Designing a minibinder against molybdopterin-guanine dinucleotide biosynthesis protein B

The site on molybdopterin-guanine dinucleotide biosynthesis protein B from Pontibacillus posed a double chemical problem. Its exposed strands needed backbone hydrogen-bond partners, while the aromatic and aliphatic side chains around them needed shelter from water. A 63-residue minibinder had to supply both.

Target sequence: MREYPFVILQVVGYKNSGKTSVITSLIKALQKEGLKVGTLKHHGHGGEPDKLDHGTDSSRHFDAGAVVSGVEGEGVFQWNVREKSWSLDELLNLYQPLGLDVVLVEGYKSEPYPKWVLLRDDRDVKLLKEVKNIYGIVTSGTISHDSVPCVPREEEETYIRIIKNQIKGELDGK

Starting binder: MKLEEVKSKEEFIEFYIEVIKELREASKDDDDDDKFPWDEVEIVNEDDGEFSDLTIRLKRRKK

A model of the two together, with the target as the first chain:
């Protein structure tokens, strides 16, 4: 696990487990503390089985390697970059010059960074055995855990506060 | 380096770092002297198994 000048926290869970909602609430809570927050989101599985080439220019760019475009307007900079692959560490390196305190990572469940696991219900429990470095669990089921906080999803203020305090503790140790 | 000259991951990273340096330097010359110039910092990586499509979005703080 590589070290960065910012705290990394992953939020993982199956589709519709509430990852985006939790990330959004964390951003607000961390920003209220004066912390500088970036986010990284992974859409990590094949939603392209029926990829039909409607425009040949796009296909030619794929064959030639990286394709980059960008726009700027009203203080917004946006780049779109196509590559064969980007590792999590390569992406985290893009955050280094930005002066952030925290990067919240949505997904990347196989990666080793500290993470909270969101369970939709008891059927998701297998995810706890597929991931490493669990700092807490949000659930709507009957799951309990001896080593980490396990918080009902209805108790948003509770788990947001716990996560925030964990992040602040990690920052203090830097 | 200009965006249209970028042909690889390494060249994009080089381009990106230079742009961030320029944007931070412009921030220092502004009367609105804020050390952290961003309201929004987000990367989305959409990976379909064949390609990895990044959308990198930075929003500057306005005054």

In the starting model, the binder's first strand paired with target T39, K41 and H43, and its second with the target stretch from G75 to E83. Its helix lay over target W79, W86, L94 and L98. All structures and changes in binding described here were computed, and none was checked by experiment. Each design was built on, and compared with, the current lead, which at first was the starting binder.

The flag on F36I/L58V was a possible no-op for predicted affinity. In a binder loop, I36 still touched target K36 and G99 but no longer reached L100. On the second strand, V58 kept its backbone pairing with target F77 while losing the leucine's contacts with W79 and L98. This trimming seemed tolerable, and the lead was unchanged.

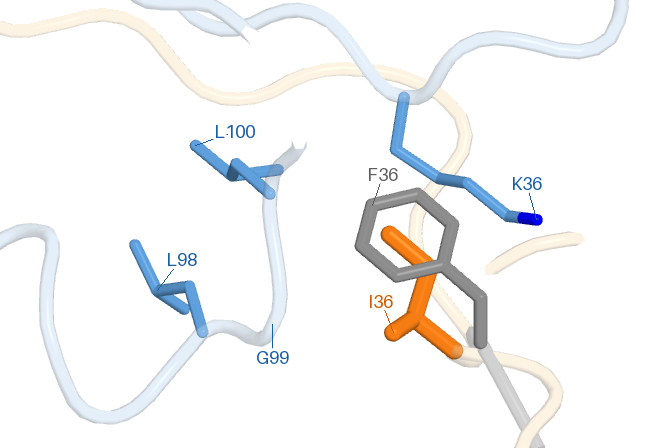
F36I is shown beside target K36, L98, G99 and L100, with the old side chain gray, the new one orange and target residues blue. Each close-up shows one of several predicted models, with close polar atoms joined by dashes; the description keeps to bonds found in a majority of the models.

The predicted consequence of Y16E/L54F was weakened binding. In the binder helix, Y16 had rested against target W79 and L94 and hydrogen-bonded to the L94 backbone, whereas glutamate offered only a hydrogen bond to W79. On the second strand, F54 added contacts with target V81 and L94. Placing a charge on a nonpolar patch may have been costly, though the bulkier F54 could also have contributed.

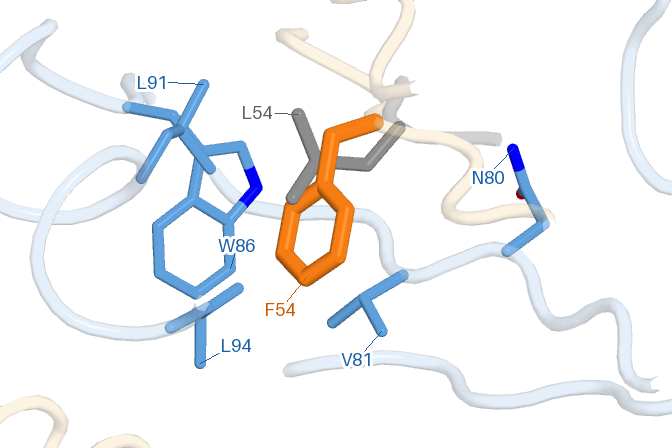
L54F is shown with target N80, V81, W86, L91 and L94.

Following D53L/R60L, the binder was predicted to hold the target more tightly. Both replacements lay on the second strand. L53 exchanged a salt bridge to target R82 for packing against that residue, while L60 retained the arginine's contacts with target G75 and F77. Exposed salt bridges often contribute little, and leucine may have suited both the hydrocarbon stem of R82 and the ring of F77. Neither replacement could be credited alone, and both entered the current lead.

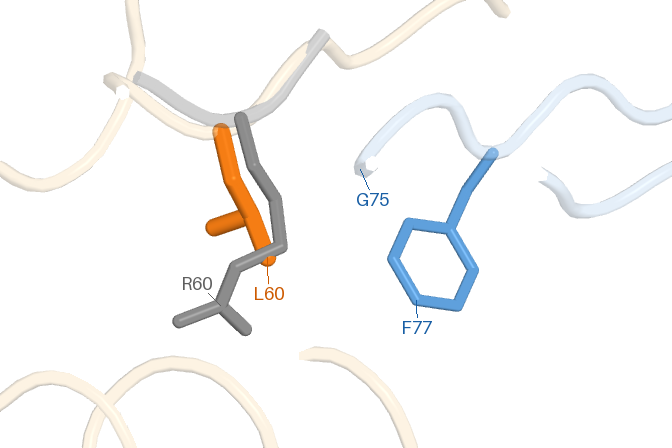
Binder replacement R60L is shown with target G75 and F77.

The flag on V6L/N45T was a possible loss of predicted affinity. L6, in the binder's opening loop, touched target V68 as valine had. T45 preserved the first strand's pairing and its hydrogen bond to target Y108, and added one to H42. Binder I13 lost touch with target W86, but the local contacts gave no clear explanation, and the pair was dropped.

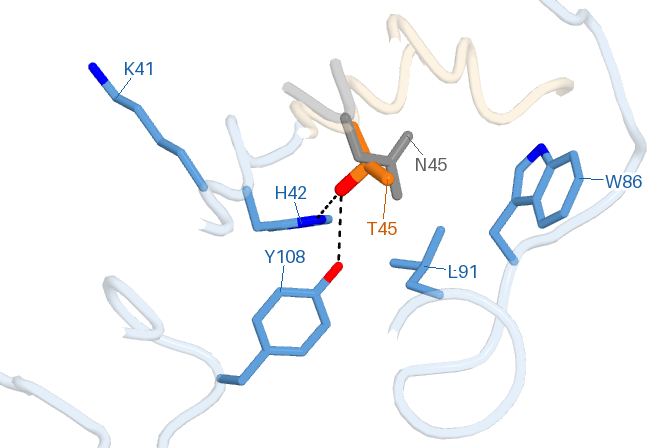
N45T is shown with target K41, H42, W86, L91 and Y108.

The expected consequence of L3Y/R24V was preserved binding. Near the binder's amino terminus, Y3 extended the leucine's contacts to target G70 and E72 and hydrogen-bonded to the G70 backbone. In the helix, V24 could not reproduce the arginine's hydrogen bond to the backbone of target P97. A gain and a loss may have cancelled, or both may have been minor.

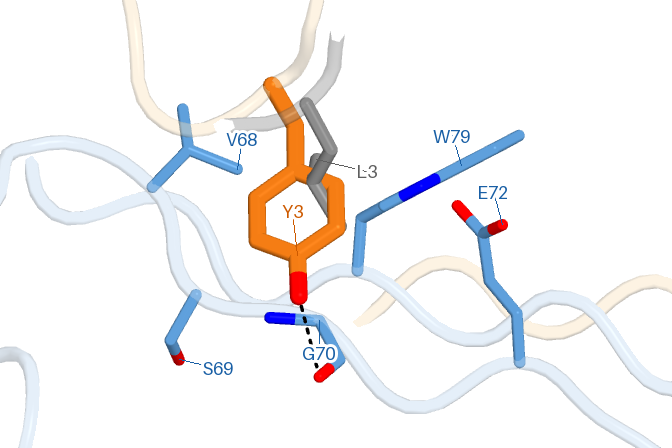
L3Y is shown with target V68, S69, G70, E72 and W79.

Following R24W/E50N, the binder was expected to bind about as tightly as the current lead. Tryptophan, whose ring NH is a hydrogen-bond donor, maintained the bond to the backbone of target P97. Binder loop position 50 only grazed target K84 with either side chain, so its charge apparently mattered little.

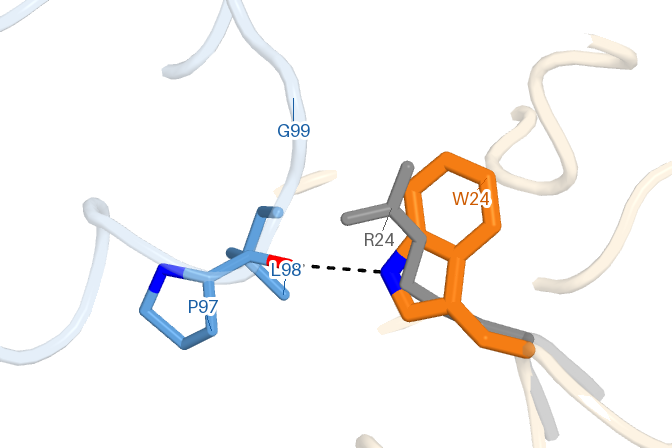
R24W is shown with target P97, L98 and G99.

The flag on F36H/L60I was, in the calculations, a possible no-op for affinity. The more polar H36 touched target K36 but gave up G99 and L100. I60 kept the backbone pairing with target G75 and still covered F77. This suggested that phenylalanine was dispensable at binder position 36 and that either aliphatic isomer served at 60.

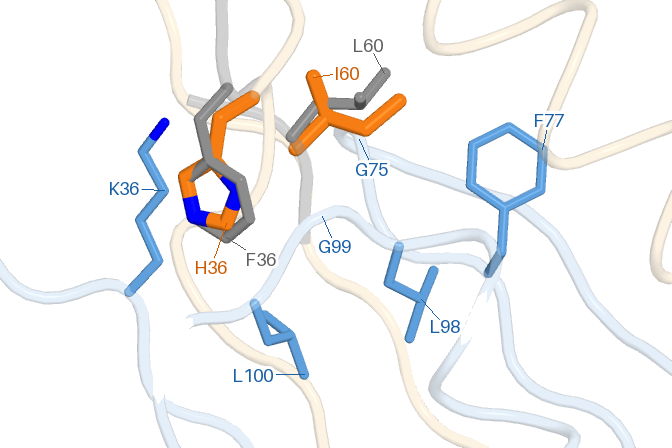
F36H and L60I are shown with target K36, G75, F77, L98, G99 and L100.

The predicted consequence of F12D/I43K was greatly weakened binding. In the lead, helix residue F12 lay against target V68, W79 and V81, and first-strand residue I43 against target L40, L94 and Y95. The variant could not be placed reliably on the target, so its contacts were unknown. Burying charges in these greasy patches would strip them of water with little compensation, a likely cause, although their separate shares were unresolved.

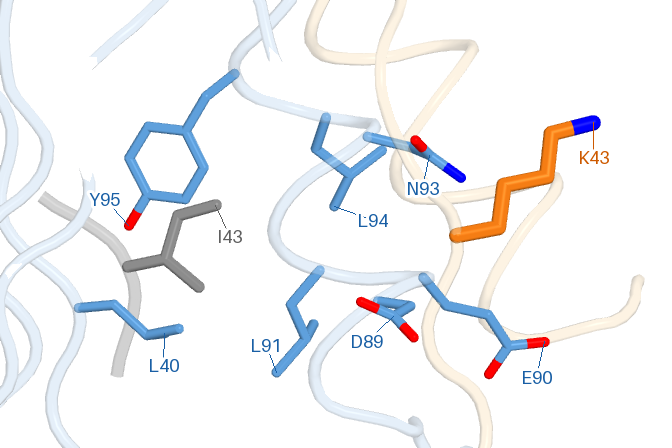
I43K, with the variant laid onto the earlier design's pose, is shown near target L40, E90, L91, L94 and Y95.

Following K9L/F12Y, the binder was predicted to bind far less tightly. Helix residue K9 had formed a salt bridge with target E90 and a hydrogen bond to the S85 backbone, and the leucine side chain could make neither. Y12 kept the phenylalanine's partners but brought a hydroxyl into nonpolar surroundings. Binder S52 also lost its pairing with target E83. Either the missing amine or the added hydroxyl could have been responsible.

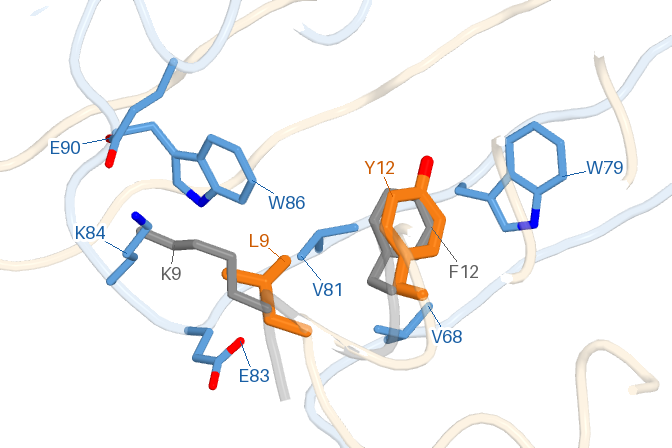
K9L and F12Y are shown with target V68, W79, V81, E83, W86 and E90.

The flag on F51E/L53I was a possible no-op for computed affinity. From a binder loop, E51 formed a salt bridge with target R82, while I53 shifted its packing from R82 to target F62. The new ion pair brought no evident net benefit, so the lead stayed.

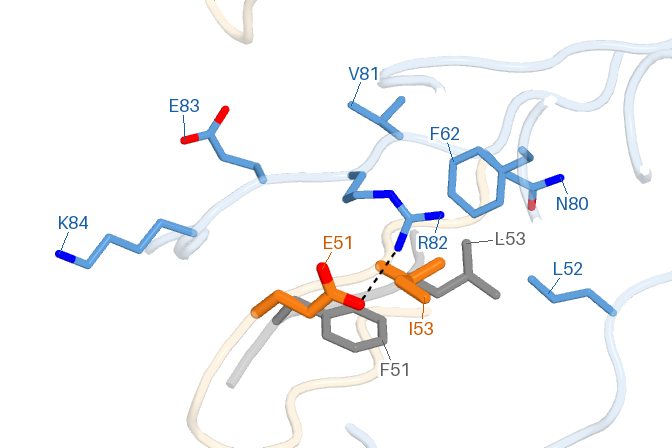
F51E and L53I are shown with target F62, N80, R82 and E83.

The modelled consequence of V19L/I20M was weakened binding. In the helix, L19 reached target F77 as well as W79, and M20 kept the contacts with P97 and L98. However, binder R24 and W38 lost their hydrogen bonds to the backbone of target P97 and L98, respectively. The longer side chains may have nudged the binder away from that loop.

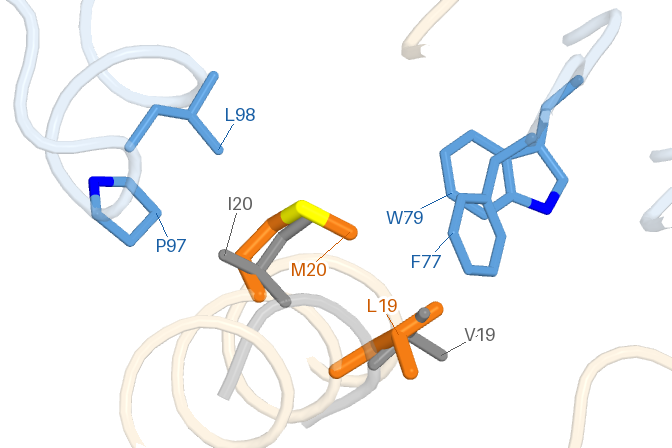
V19L and I20M are shown with target F77, W79, P97 and L98.

Following L23M/L54I, the binder was expected to match the current lead in affinity. Helix residue M23 still met target F77. I54 retained its strand pairing and its contacts with target W86 and L91, and also touched V81. Both sites appeared to accept another nonpolar side chain of similar size.

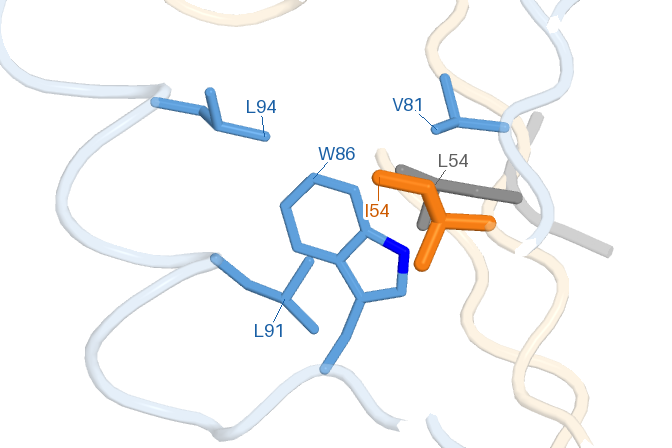
L54I is shown with target V81, W86, L91 and L94.

The flag on S52D/L54F was a possible large loss of predicted affinity. At the start of the second strand, D52 added hydrogen bonds to the backbone of target S85 and W86. F54 again reached target L94, while binder I43 lost L94 and binder L58 lost target W79. Both designs containing F54 had fared poorly, which suggested crowding, though partly burying D52 could have added a penalty.

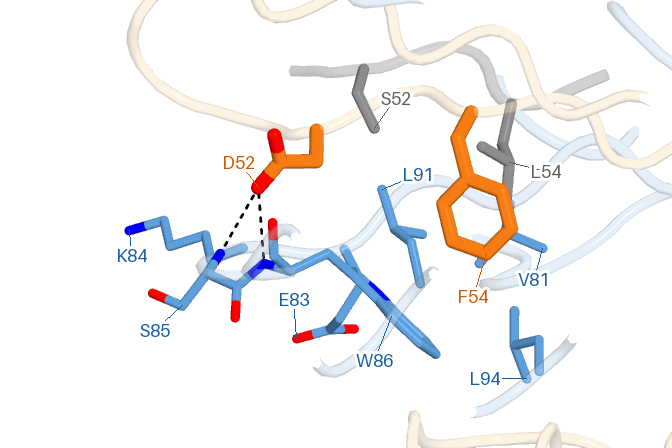
S52D and L54F are shown with target V81, E83, S85, W86, L91 and L94.

The predicted consequence of R24W/F36P was preserved binding. This time W24 lay against target L98 and G99 without the hydrogen bond to P97, and P36 touched only target K36. The binder seemed able to rearrange its contacts with this target loop at little cost, and the pair was not retained.

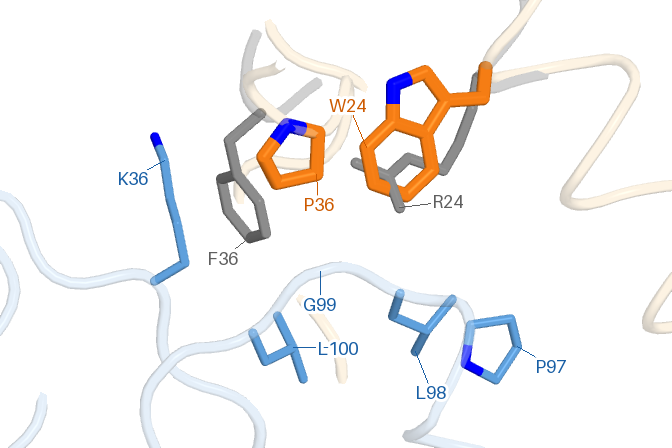
R24W and F36P are shown with target K36, P97, L98, G99 and L100.

Following E50R/L54S, the binder was predicted to bind less tightly. R50 found target L52, but S54 lost the leucine's contacts with target W86 and L91, and its backbone paired with E83 in place of V81. A small polar residue probably left this hydrophobic patch unfilled and let the strand slip, though R50 was not tested separately.

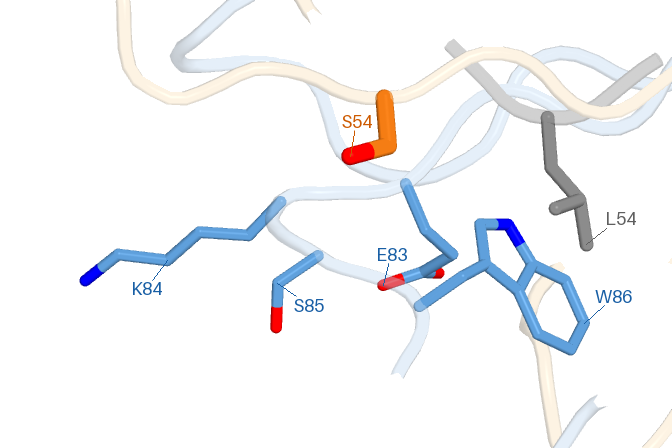
L54S, with the old binder laid onto the new pose, is shown near target E83, K84, S85 and W86.

The flag on L3V/L53M was a possible no-op for modelled affinity. The shorter V3 kept target V68 but lost S69 and W79, while the flexible M53 spread across target F62, N80 and R82. Both binder positions appeared tolerant of different nonpolar shapes.

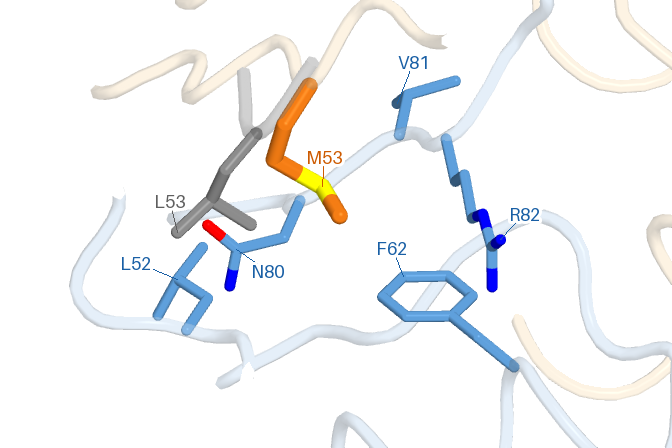
L53M is shown with target L52, F62, N80, V81 and R82.

The expected consequence of T55F/K59F was weakened binding. On the second strand, T55 had touched target Q78 and hydrogen-bonded to N80, whereas F55 merely leaned on N80. F59 met target V76 as lysine had. The amides of Q78 and N80 probably suited a small hydroxyl-bearing neighbor better than a ring, though an effect of F59 could not be excluded.

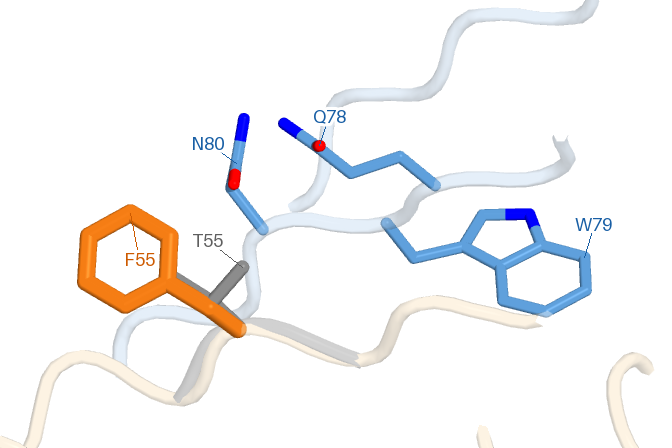
T55F is shown with target Q78, W79 and N80.

Following V6M/K59P, the binder was expected to bind much less tightly. M6 still touched target V68, but P59 hardly reached V76, and binder F36 lost target K36 and G99. Proline lacks a backbone NH and fits poorly within a strand, making it a plausible culprit. Yet both designs that enlarged binder V6 had lost ground, so M6 remained suspect too.

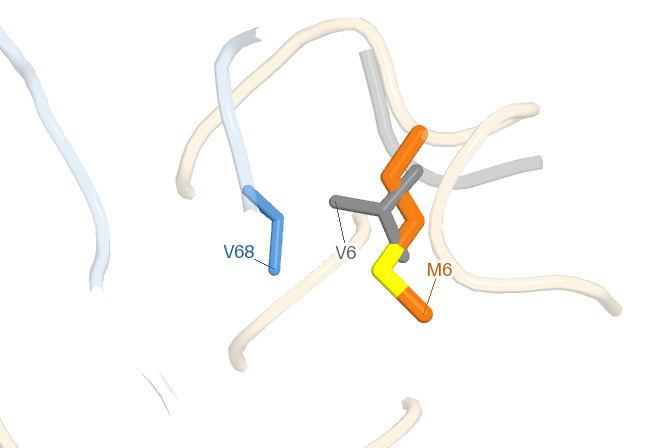
V6M, with the old binder laid onto the new pose, is shown beside target V68.

The flag on L23I/F36P was a possible gain in predicted affinity. I23 met target F77 as leucine had, and P36 kept target K36 while releasing G99 and L100. These contacts did not explain the gain. Isoleucine may have fitted better, or proline may have stiffened the loop, but F36P had brought no improvement alongside R24W, and L23I was never tried alone. Both replacements were kept.

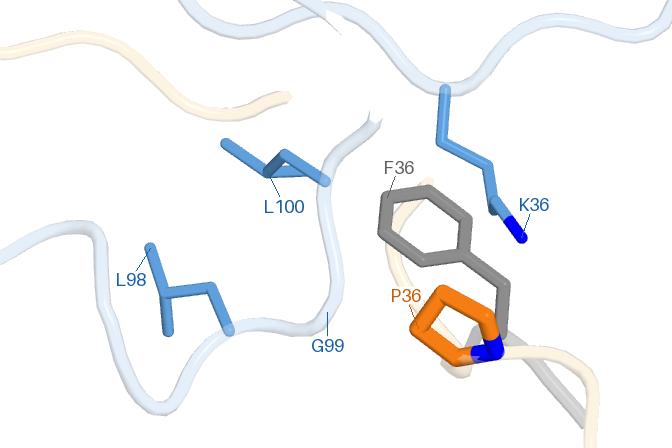
F36P is shown with target K36, L98, G99 and L100.

That design was the best overall. It carried L23I/F36P/D53L/R60L, had a confidently modelled interface, and was predicted to bind more tightly than the starting binder.

Final binder: MKLEEVKSKEEFIEFYIEVIKEIREASKDDDDDDKPPWDEVEIVNEDDGEFSLLTIRLKLRKK

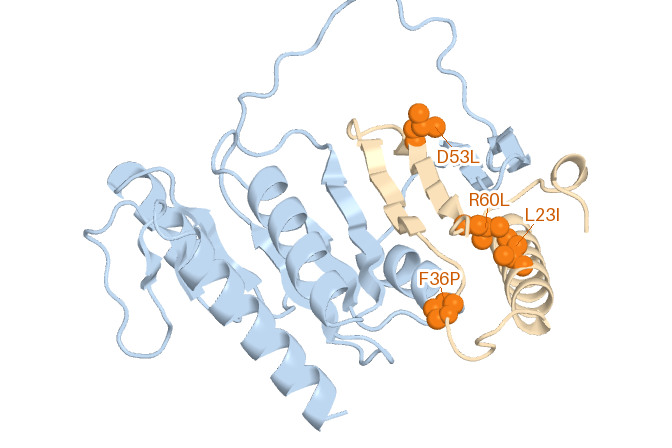
The whole final complex is shown with the target pale blue, the binder pale orange and side chains that differ from the start as orange spheres.

Taken together, the predictions favored a binder that paired with both target strands and covered the nonpolar surface around them. Binder F12 and Y16 supplied aromatic cover for target W79, I43 met target L40, L94 and Y95, and leucine or isoleucine at binder position 54 fitted target W86 and L91. Aliphatic residues suited binder positions 23 and 60, beside target F77, and 53, near target R82 and F62. The polar contacts that appeared worth keeping ran from binder K9 to target E90 and from binder T55 to target N80. Binder positions 3, 24 and 36 tolerated variety.

With the caution that replacements always came in pairs, the predictions argued against charges at binder positions 12, 16 and 43, phenylalanine or serine at 54, longer side chains at 6, 19 and 20, and proline within the second strand. They favored nonpolar side chains of matching size on undisturbed strands, since extra contacts alone often brought no predicted gain.